# Fitting a minibinder to a loop tryptophan and its neighbouring strands

The target's only tryptophan sits in a loop, beside strands that mix hydrophobic and charged side chains. The target is a carboxypeptidase regulatory-like domain-containing protein from a Candidatus Rokubacteria bacterium, and the binder has 86 residues. Every complex here is a computed model, and every outcome is a prediction rather than a measurement.

Target sequence: MIQHRHLVTLGAAACVALSLGTAWGAELRGRMTLASGQPAANEAIQLKDKEIGRTDGAGAYLLNLPAGKHTLTVKGQPVDVQVSPNGSRQDVRLK

Starting binder: ESEDWEFRFRRSPGGDMLKLAARRRRDGGEDIYRAYAYRDDDGVHMFLFIPPFLVRSLSEEDFDRYLRDPEAFERFFIEVIRRALR

In silico complex, binder last:
């Protein structure tokens, strides 16, 4: 039950279920593109080997993460991101 | 059986993002699920943090409706959660 609840809320291993009154972590959003410049569409986004999000057909994404630095994995590549407490946008070009 | 859902809805400044948290209280615990939608030059993108994680598109018309009427977004999200947990 507790483990299932943690797996459901955000998919991020470091996140804990928050009370509804303080329910919002920081949002990180943006676009992911391939080296060619084409959208990185429908790609899994992993943190510590767990899928925590996915790009859509236009390469758009949104993650809810604790503020700070995180290293994601997308298409087997490390992607360093910085999450501000007030929300962030970071566009990513994959190799 | 009646369900006890609590919601928190937020709009970003400028109205380009909707944020919704849904909590279901149970004996001995709670479940929290989140939905986000934002629009940009390519349309409206929606991200549903439920098992399984889901990505959806949303029409501009529906996005505008949910901005005006958050309860419509809540009803939509409950339906999605119910299907995922069936």
């Amino acid at each position: 039950m507790i483990q299932h609840r943690h797996l459901v809320t955000l998919g991020a291993a470091a996140c804990v279920a928050l009370s509804l009154g303080t329910a919002w972590g920081a949002e990180l959003r943006g676009r992911m593109t391939l080296a060619s410049g084409q959208p990185a569409a429908n790609e899994a986004i992993q943190l510590k080997d767990k899928e925590i999000g996915r790009t859509d057909g236009a390469g758009a994404y949104l993650l809810n993460l604790p503020a700070g630095k995180h290293t994601l994995t997308v298409k087997g590549q490390p992607v360093d991101v910085q999450v501000s407490p007030n929300g962030s946008r970071q566009d990513v070009r994959l190799k | 059986e009646s369900e006890d859902w609590e919601f928190r809805f937020r709009r970003s400044p400028g109205g380009d993002m909707l944020k919704l948290a849904a909590r279901r209280r149970r004996d001995g615990g709670e479940d929290i699920y989140r939905a986000y939608a934002y629009r940009d030059d390519d349309g409206v993108h929606m991200f549903l943090f439920i098992p399984p994680f889901l990505v959806r598109s949303l029409s501009e018309e529906d996005f505008d409706r949910y901005l005006r009427d958050p309860e419509a977004f809540e009803r939509f999200f409950i339906e999605v959660i119910r299907r995922a947990l069936r």

Initially, binder strands 1 to 3 gather around that tryptophan, W24, while strands 2 to 4 cover target L62. Acidic binder loops meet target R29 and R31. Each mutant is made from the best design so far, which I call the template.

## 1. Positions 8 and 51

The changes are R to L at position 8 and P to K at position 51. Predicted binding outlook: likely neutral. On strand 1, leucine lies against target L20 and W24 as arginine did, suggesting that this packing needs no positive charge. Loop position 51 makes no lasting contact either way. The template stays.

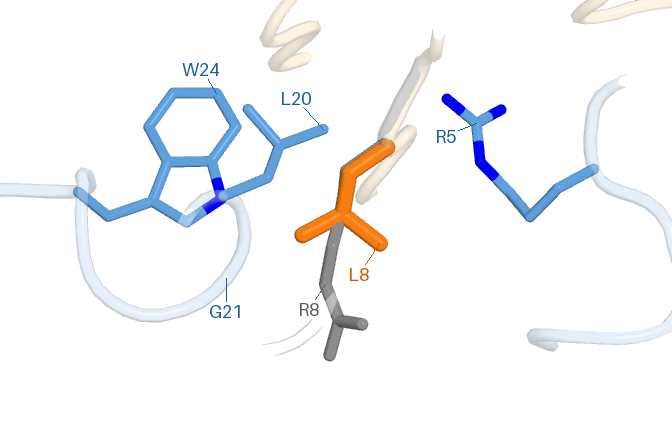
R to L at position 8 near target L20 and W24, with the old binder overlaid on the new pose, the old side chain gray, the new one orange and target residues blue. Each close-up shows one of several predicted models, with close polar atoms joined by dashes; a bond that most other predictions lack is treated as absent in the text.

## 2. Positions 40 and 50

With D to E at position 40 and I to E at position 50, the modelled grip is no tighter or looser than before. The longer acid at loop position 40 forms salt bridges with both target R31 and R89, where aspartate reached only R31. Binder E50 stays off the interface, and packing elsewhere is both gained and lost. Neither change is kept.

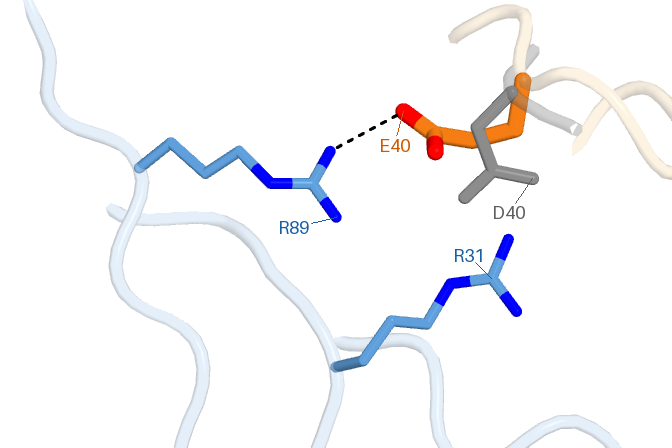
D to E at position 40, with target R31 and R89.

## 3. Positions 26 and 47

Carrying R to E at position 26 and F to E at position 47, this mutant is predicted to perform far worse than the template. On strand 4, F47 covered target A60, Y61 and L62. Glutamate instead pairs with target R29 and R89 in a different pose. Position 26 has no steady contact, so the lost hydrophobic cover is the likelier cause. Both changes are dropped.

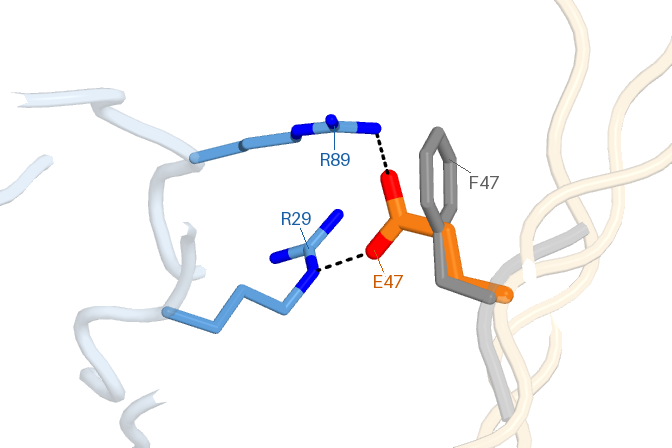
F to E at position 47 with target R29 and R89, the old binder overlaid on the new pose.

## 4. Positions 19 and 34

With K to E at position 19 and R to L at position 34, the binder is expected to lose a great deal of affinity. K19 on strand 2 paired with target E27, R34 on strand 3 hydrogen-bonded to the backbone of target A23, and both leaned on target W24. The mutant cannot be placed reliably, so repulsion from target E27 is only an inference. The template stands.

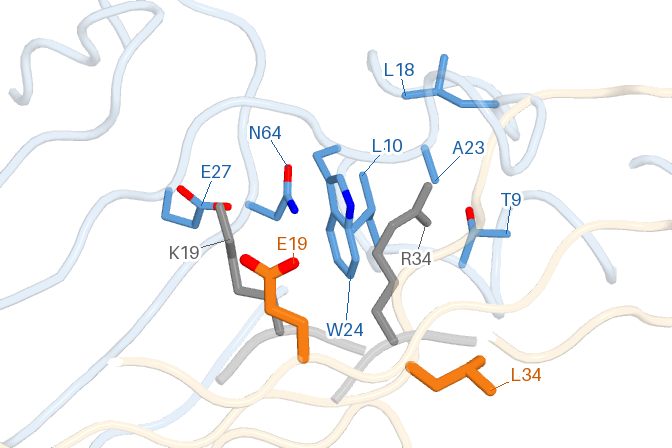
K to E at position 19 and R to L at position 34, overlaid on the earlier pose near target A23, W24 and E27.

## 5. Positions 19 and 40

K to E at position 19, now with D to N at position 40, appears to impair predicted binding severely. Again no dependable pose emerges. The changes remove the charges that paired with target E27 and R31. Two large losses sharing E19 point toward that charge reversal, though neither isolates it. Nothing carries forward.

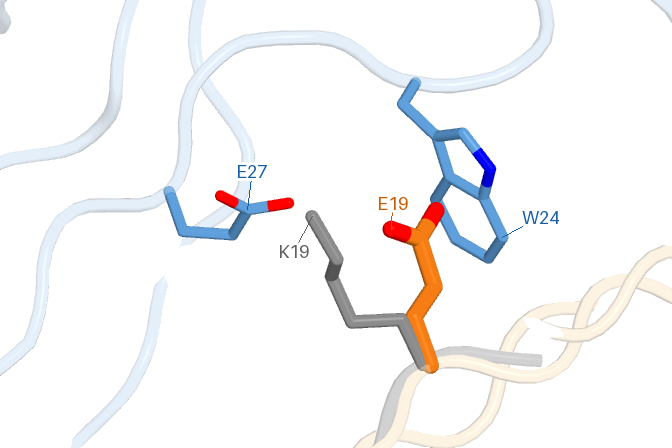
K to E at position 19, overlaid on the earlier pose beside target W24 and E27.

## 6. Positions 23 and 36

R to Q at position 23 plus Y to L at position 36 yields a binder predicted to grip far less firmly than the template. From strand 3, Y36 spanned target W24, E27 and L62 and hydrogen-bonded to N64. Leucine, shorter and lacking a hydroxyl, keeps only W24 and L62. Position 23 also lets go of target L20, so either change may contribute. Both are discarded.

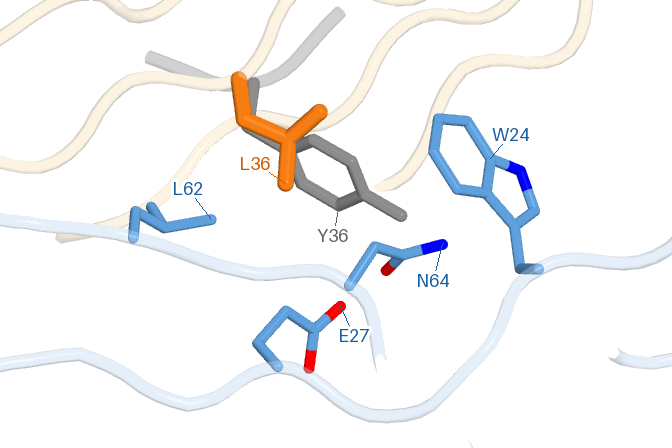
Y to L at position 36, with target W24, E27, L62 and N64.

## 7. Positions 23 and 53

Here we have R to E at position 23 and F to E at position 53. Predicted binding outlook: likely strongly negative. The loop phenylalanine rested on target G53 and R54, whereas glutamate finds no stable partner. Position 23 trades target L20 for a glancing touch on W24, and the binder sits differently. Lost packing plausibly explains the result, and the template is unchanged.

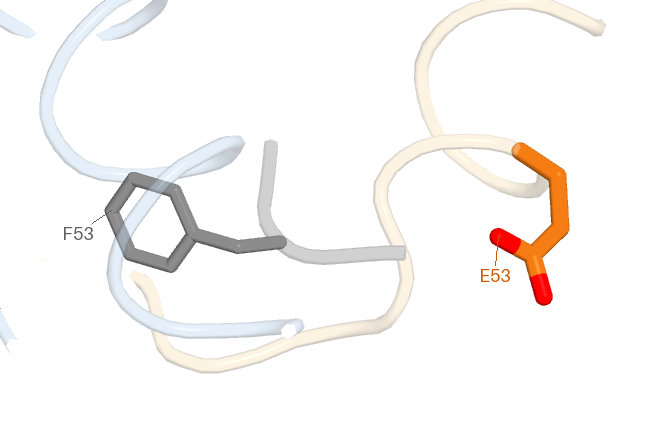
F to E at position 53, the old binder overlaid on the new pose, with no target residue near enough to draw.

## 8. Positions 16 and 26

After D to F at position 16 and R to F at position 26, the computed grip is about as tight as before. Loop position 16 exchanges its salt bridge with target R29 for packing on the same residue. Aromatic rings can lie favorably against arginine, which may make this an even trade. Binder F26 stays clear of the target. Neither change is adopted.

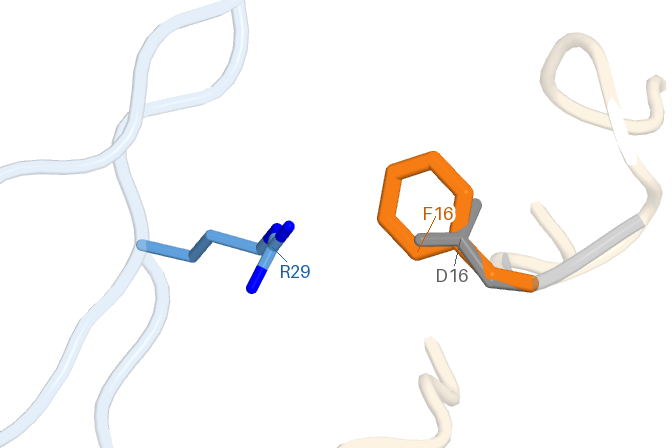
D to F at position 16 beside target R29, the old binder overlaid on the new pose.

## 9. Positions 33 and 36

The form with Y to F at position 33 and Y to R at position 36 is predicted to perform far worse than the template. Arginine still reaches target W24 and L62 and adds a salt bridge to E27, but the bond to N64 disappears. Position 33 is off the interface. Together with mutant 6, this suggests that tyrosine's ring and hydroxyl suit position 36 particularly well. Both tyrosines stay.

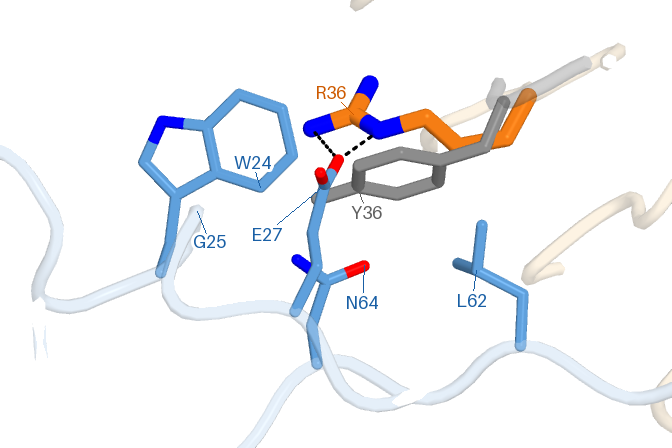
Y to R at position 36, with target W24, E27, L62 and N64.

## 10. Positions 8 and 55

With R to E at position 8 and V to T at position 55, the binder is expected to gain affinity. Glutamate gives up target L20 but both packs against and hydrogen-bonds to W24, whose indole NH is a natural donor for a carboxylate. On strand 5, threonine keeps valine's contacts with target R54 and D56, and its hydroxyl may suit those polar neighbours. Binder F53 also spreads onto target E51 and I52. The credit cannot be divided, and both changes enter the template.

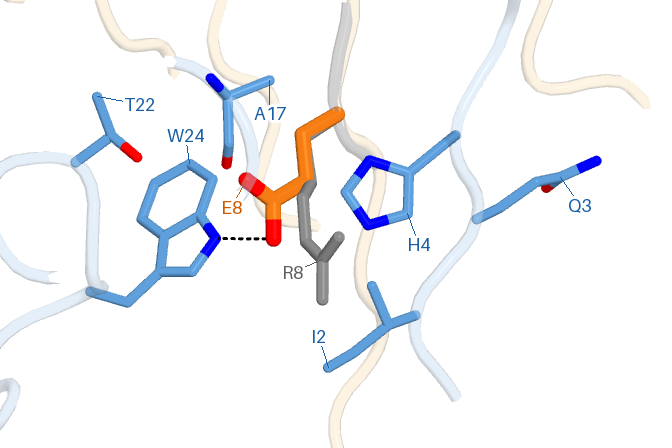
R to E at position 8 near target T22 and W24, the old binder overlaid on the new pose.

## 11. Positions 11 and 34

R to K at position 11 with R to V at position 34 appears to weaken modelled binding greatly. Position 11 loses only a faint touch on target M1. Position 34 moves from target W24 to L18, and binder E8 and R10 also leave W24. New backbone hydrogen bonds to target V8 and L10 apparently cannot make up for loosening the hold on the tryptophan. The mutant is set aside.

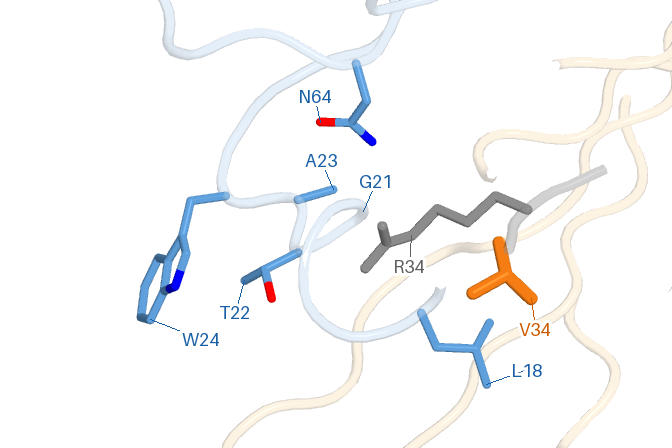
R to V at position 34, with target L18, A23 and W24.

## 12. Positions 21 and 47

A to D at position 21 plus F to K at position 47 yields a much weaker predicted grip than the template's. On strand 2, the small alanine fitted against target W24, and aspartate loses that contact, as does binder E8. Lysine pairs with target D56 and touches Y61 but leaves A60 and L62. Adding charge at two nonpolar contacts is probably the trouble, and neither change is kept.

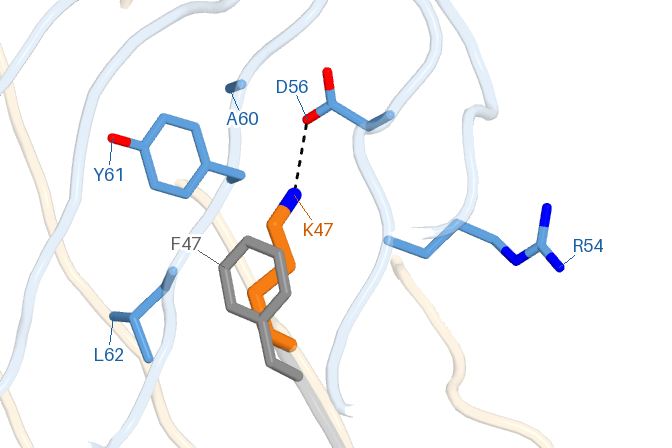
F to K at position 47, with target D56, A60, Y61 and L62.

## 13. Positions 5 and 40

This mutant combines W to F at position 5 and D to E at position 40. Predicted binding outlook: likely positive. E40 again bridges target R31 and R89, and binder F47 adds a contact with target D56. Loop position 5 goes from grazing target L7 to no steady contact.

The same double salt bridge brought no gain in mutant 2, so the companion changes or the different template may matter. The contacts do not settle which. Both changes carry forward.

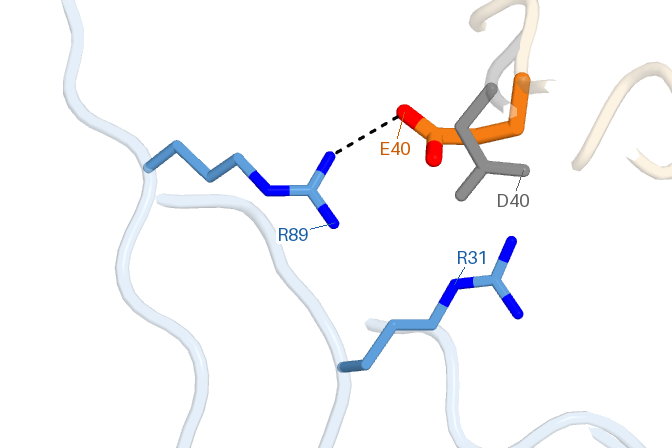
D to E at position 40, shown with target R31 and R89.

## 14. Positions 38 and 57

With Y to L at position 38 and S to I at position 57, the predicted grip is neither tighter nor looser. On strand 3, leucine retains target R29 but loses L62 and the hydrogen bond to the Y61 backbone. Isoleucine on strand 5 merely brushes target D56. Binder Y36 also loses its bond to target N64, so that bond alone probably does not explain mutants 6 and 9. Why these losses cost so little is unclear. The template stays.

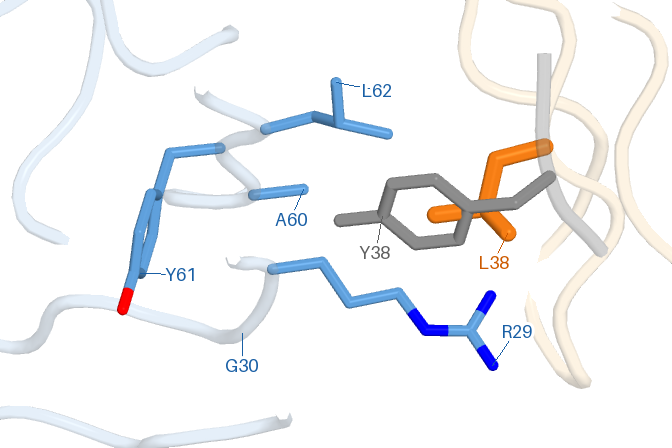
Y to L at position 38, with target R29, Y61 and L62.

## 15. Positions 8 and 47

The form with E to I at position 8 and F to R at position 47 is computed to perform far worse than the template. Isoleucine touches target W24 but cannot hydrogen-bond through its side chain. Arginine pairs with target D56 and bonds to the A60 backbone while abandoning Y61 and L62. As with glutamate and lysine here, polar contacts seem a poor substitute for the ring. Both changes are dropped.

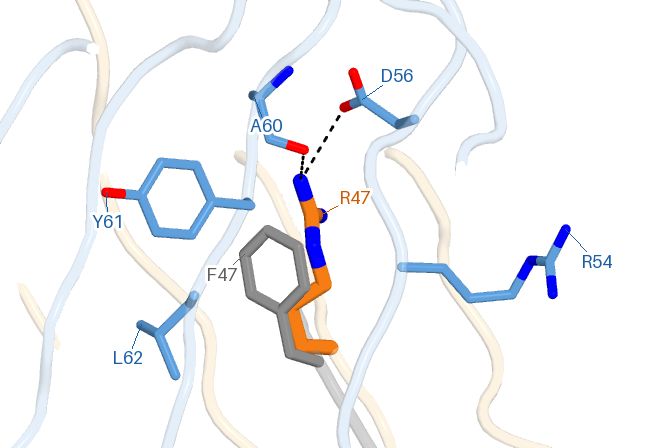
F to R at position 47, with target D56, A60, Y61 and L62.

## 16. Positions 8 and 17

With E to N at position 8 and M to F at position 17, the binder is expected to lose affinity. The shorter asparagine no longer holds target W24. On strand 2, flexible methionine touched target E27, R29 and L62, while the rigid ring meets only L62. Binder D16 also loses its salt bridge to target R29. Either change could be responsible, and neither is kept.

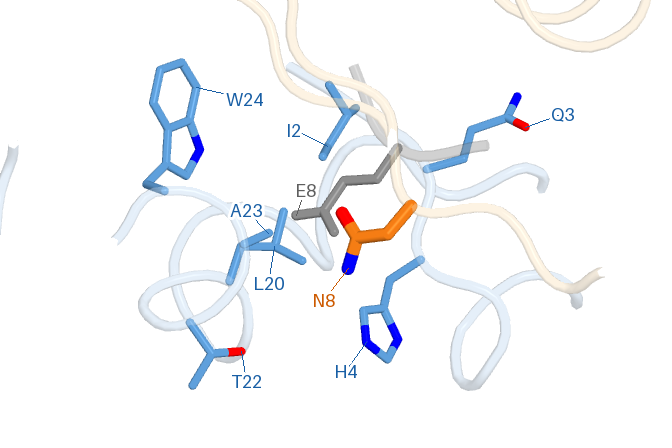
E to N at position 8, with target L20, A23 and W24.

## 17. Positions 17 and 57

M to L at position 17 with S to I at position 57 appears to have no effect on predicted binding. Leucine keeps only target E27, and isoleucine again just grazes target D56. Fewer contacts at position 17 thus seem tolerable, hinting that mutant 16 suffers from the ring's bulk or from binder N8. The template is retained.

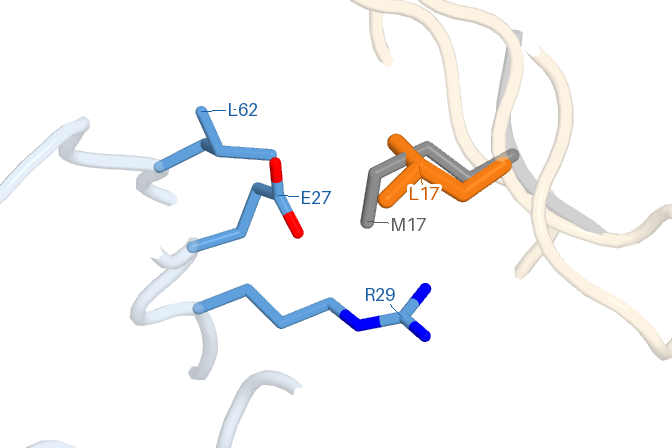
M to L at position 17 with target E27, R29 and L62, the old binder overlaid on the new pose.

## What this target wants

The best predicted binder is mutant 13, which differs from the start by F5, E8, E40 and T55. Its interface is modelled with confidence.

Final sequence: ESEDFEFEFRRSPGGDMLKLAARRRRDGGEDIYRAYAYREDDGVHMFLFIPPFLTRSLSEEDFDRYLRDPEAFERFFIEVIRRALR

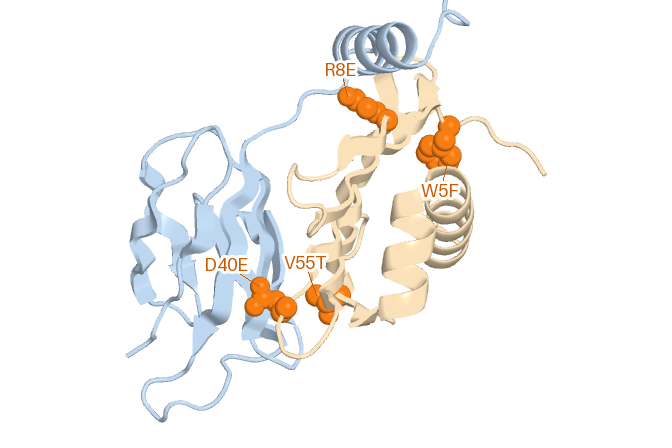
The whole final complex, with the target pale blue, the binder pale orange and side chains that differ from the start as orange spheres.

Because the changes come in pairs, preferences at single positions are inferences. The predictions favor a binder that surrounds target W24, using E8 for a hydrogen bond and R10, K19, a small A21 and Y36 for packing, with R34 holding the adjacent backbone. Along the target's strands they favor aromatic rings: binder Y36 reaching target L62, F47 over target A60 to L62, and F53 along target E51 to R54.

Around that core they favor complementary charges, with binder K19 facing target E27 and E40 facing target R31 and R89. A small T55 fits beside target D56. There is some room to vary, since phenylalanine at binder position 16 and leucine at 17 or 38 are tolerated.

The predictions argue against any charge at binder position 47, acids at 19, 21 or 53, short hydrophobic side chains at 34, and leucine or arginine at 36. Every mutant that trades a core aromatic ring for a new salt bridge is predicted to bind far more weakly.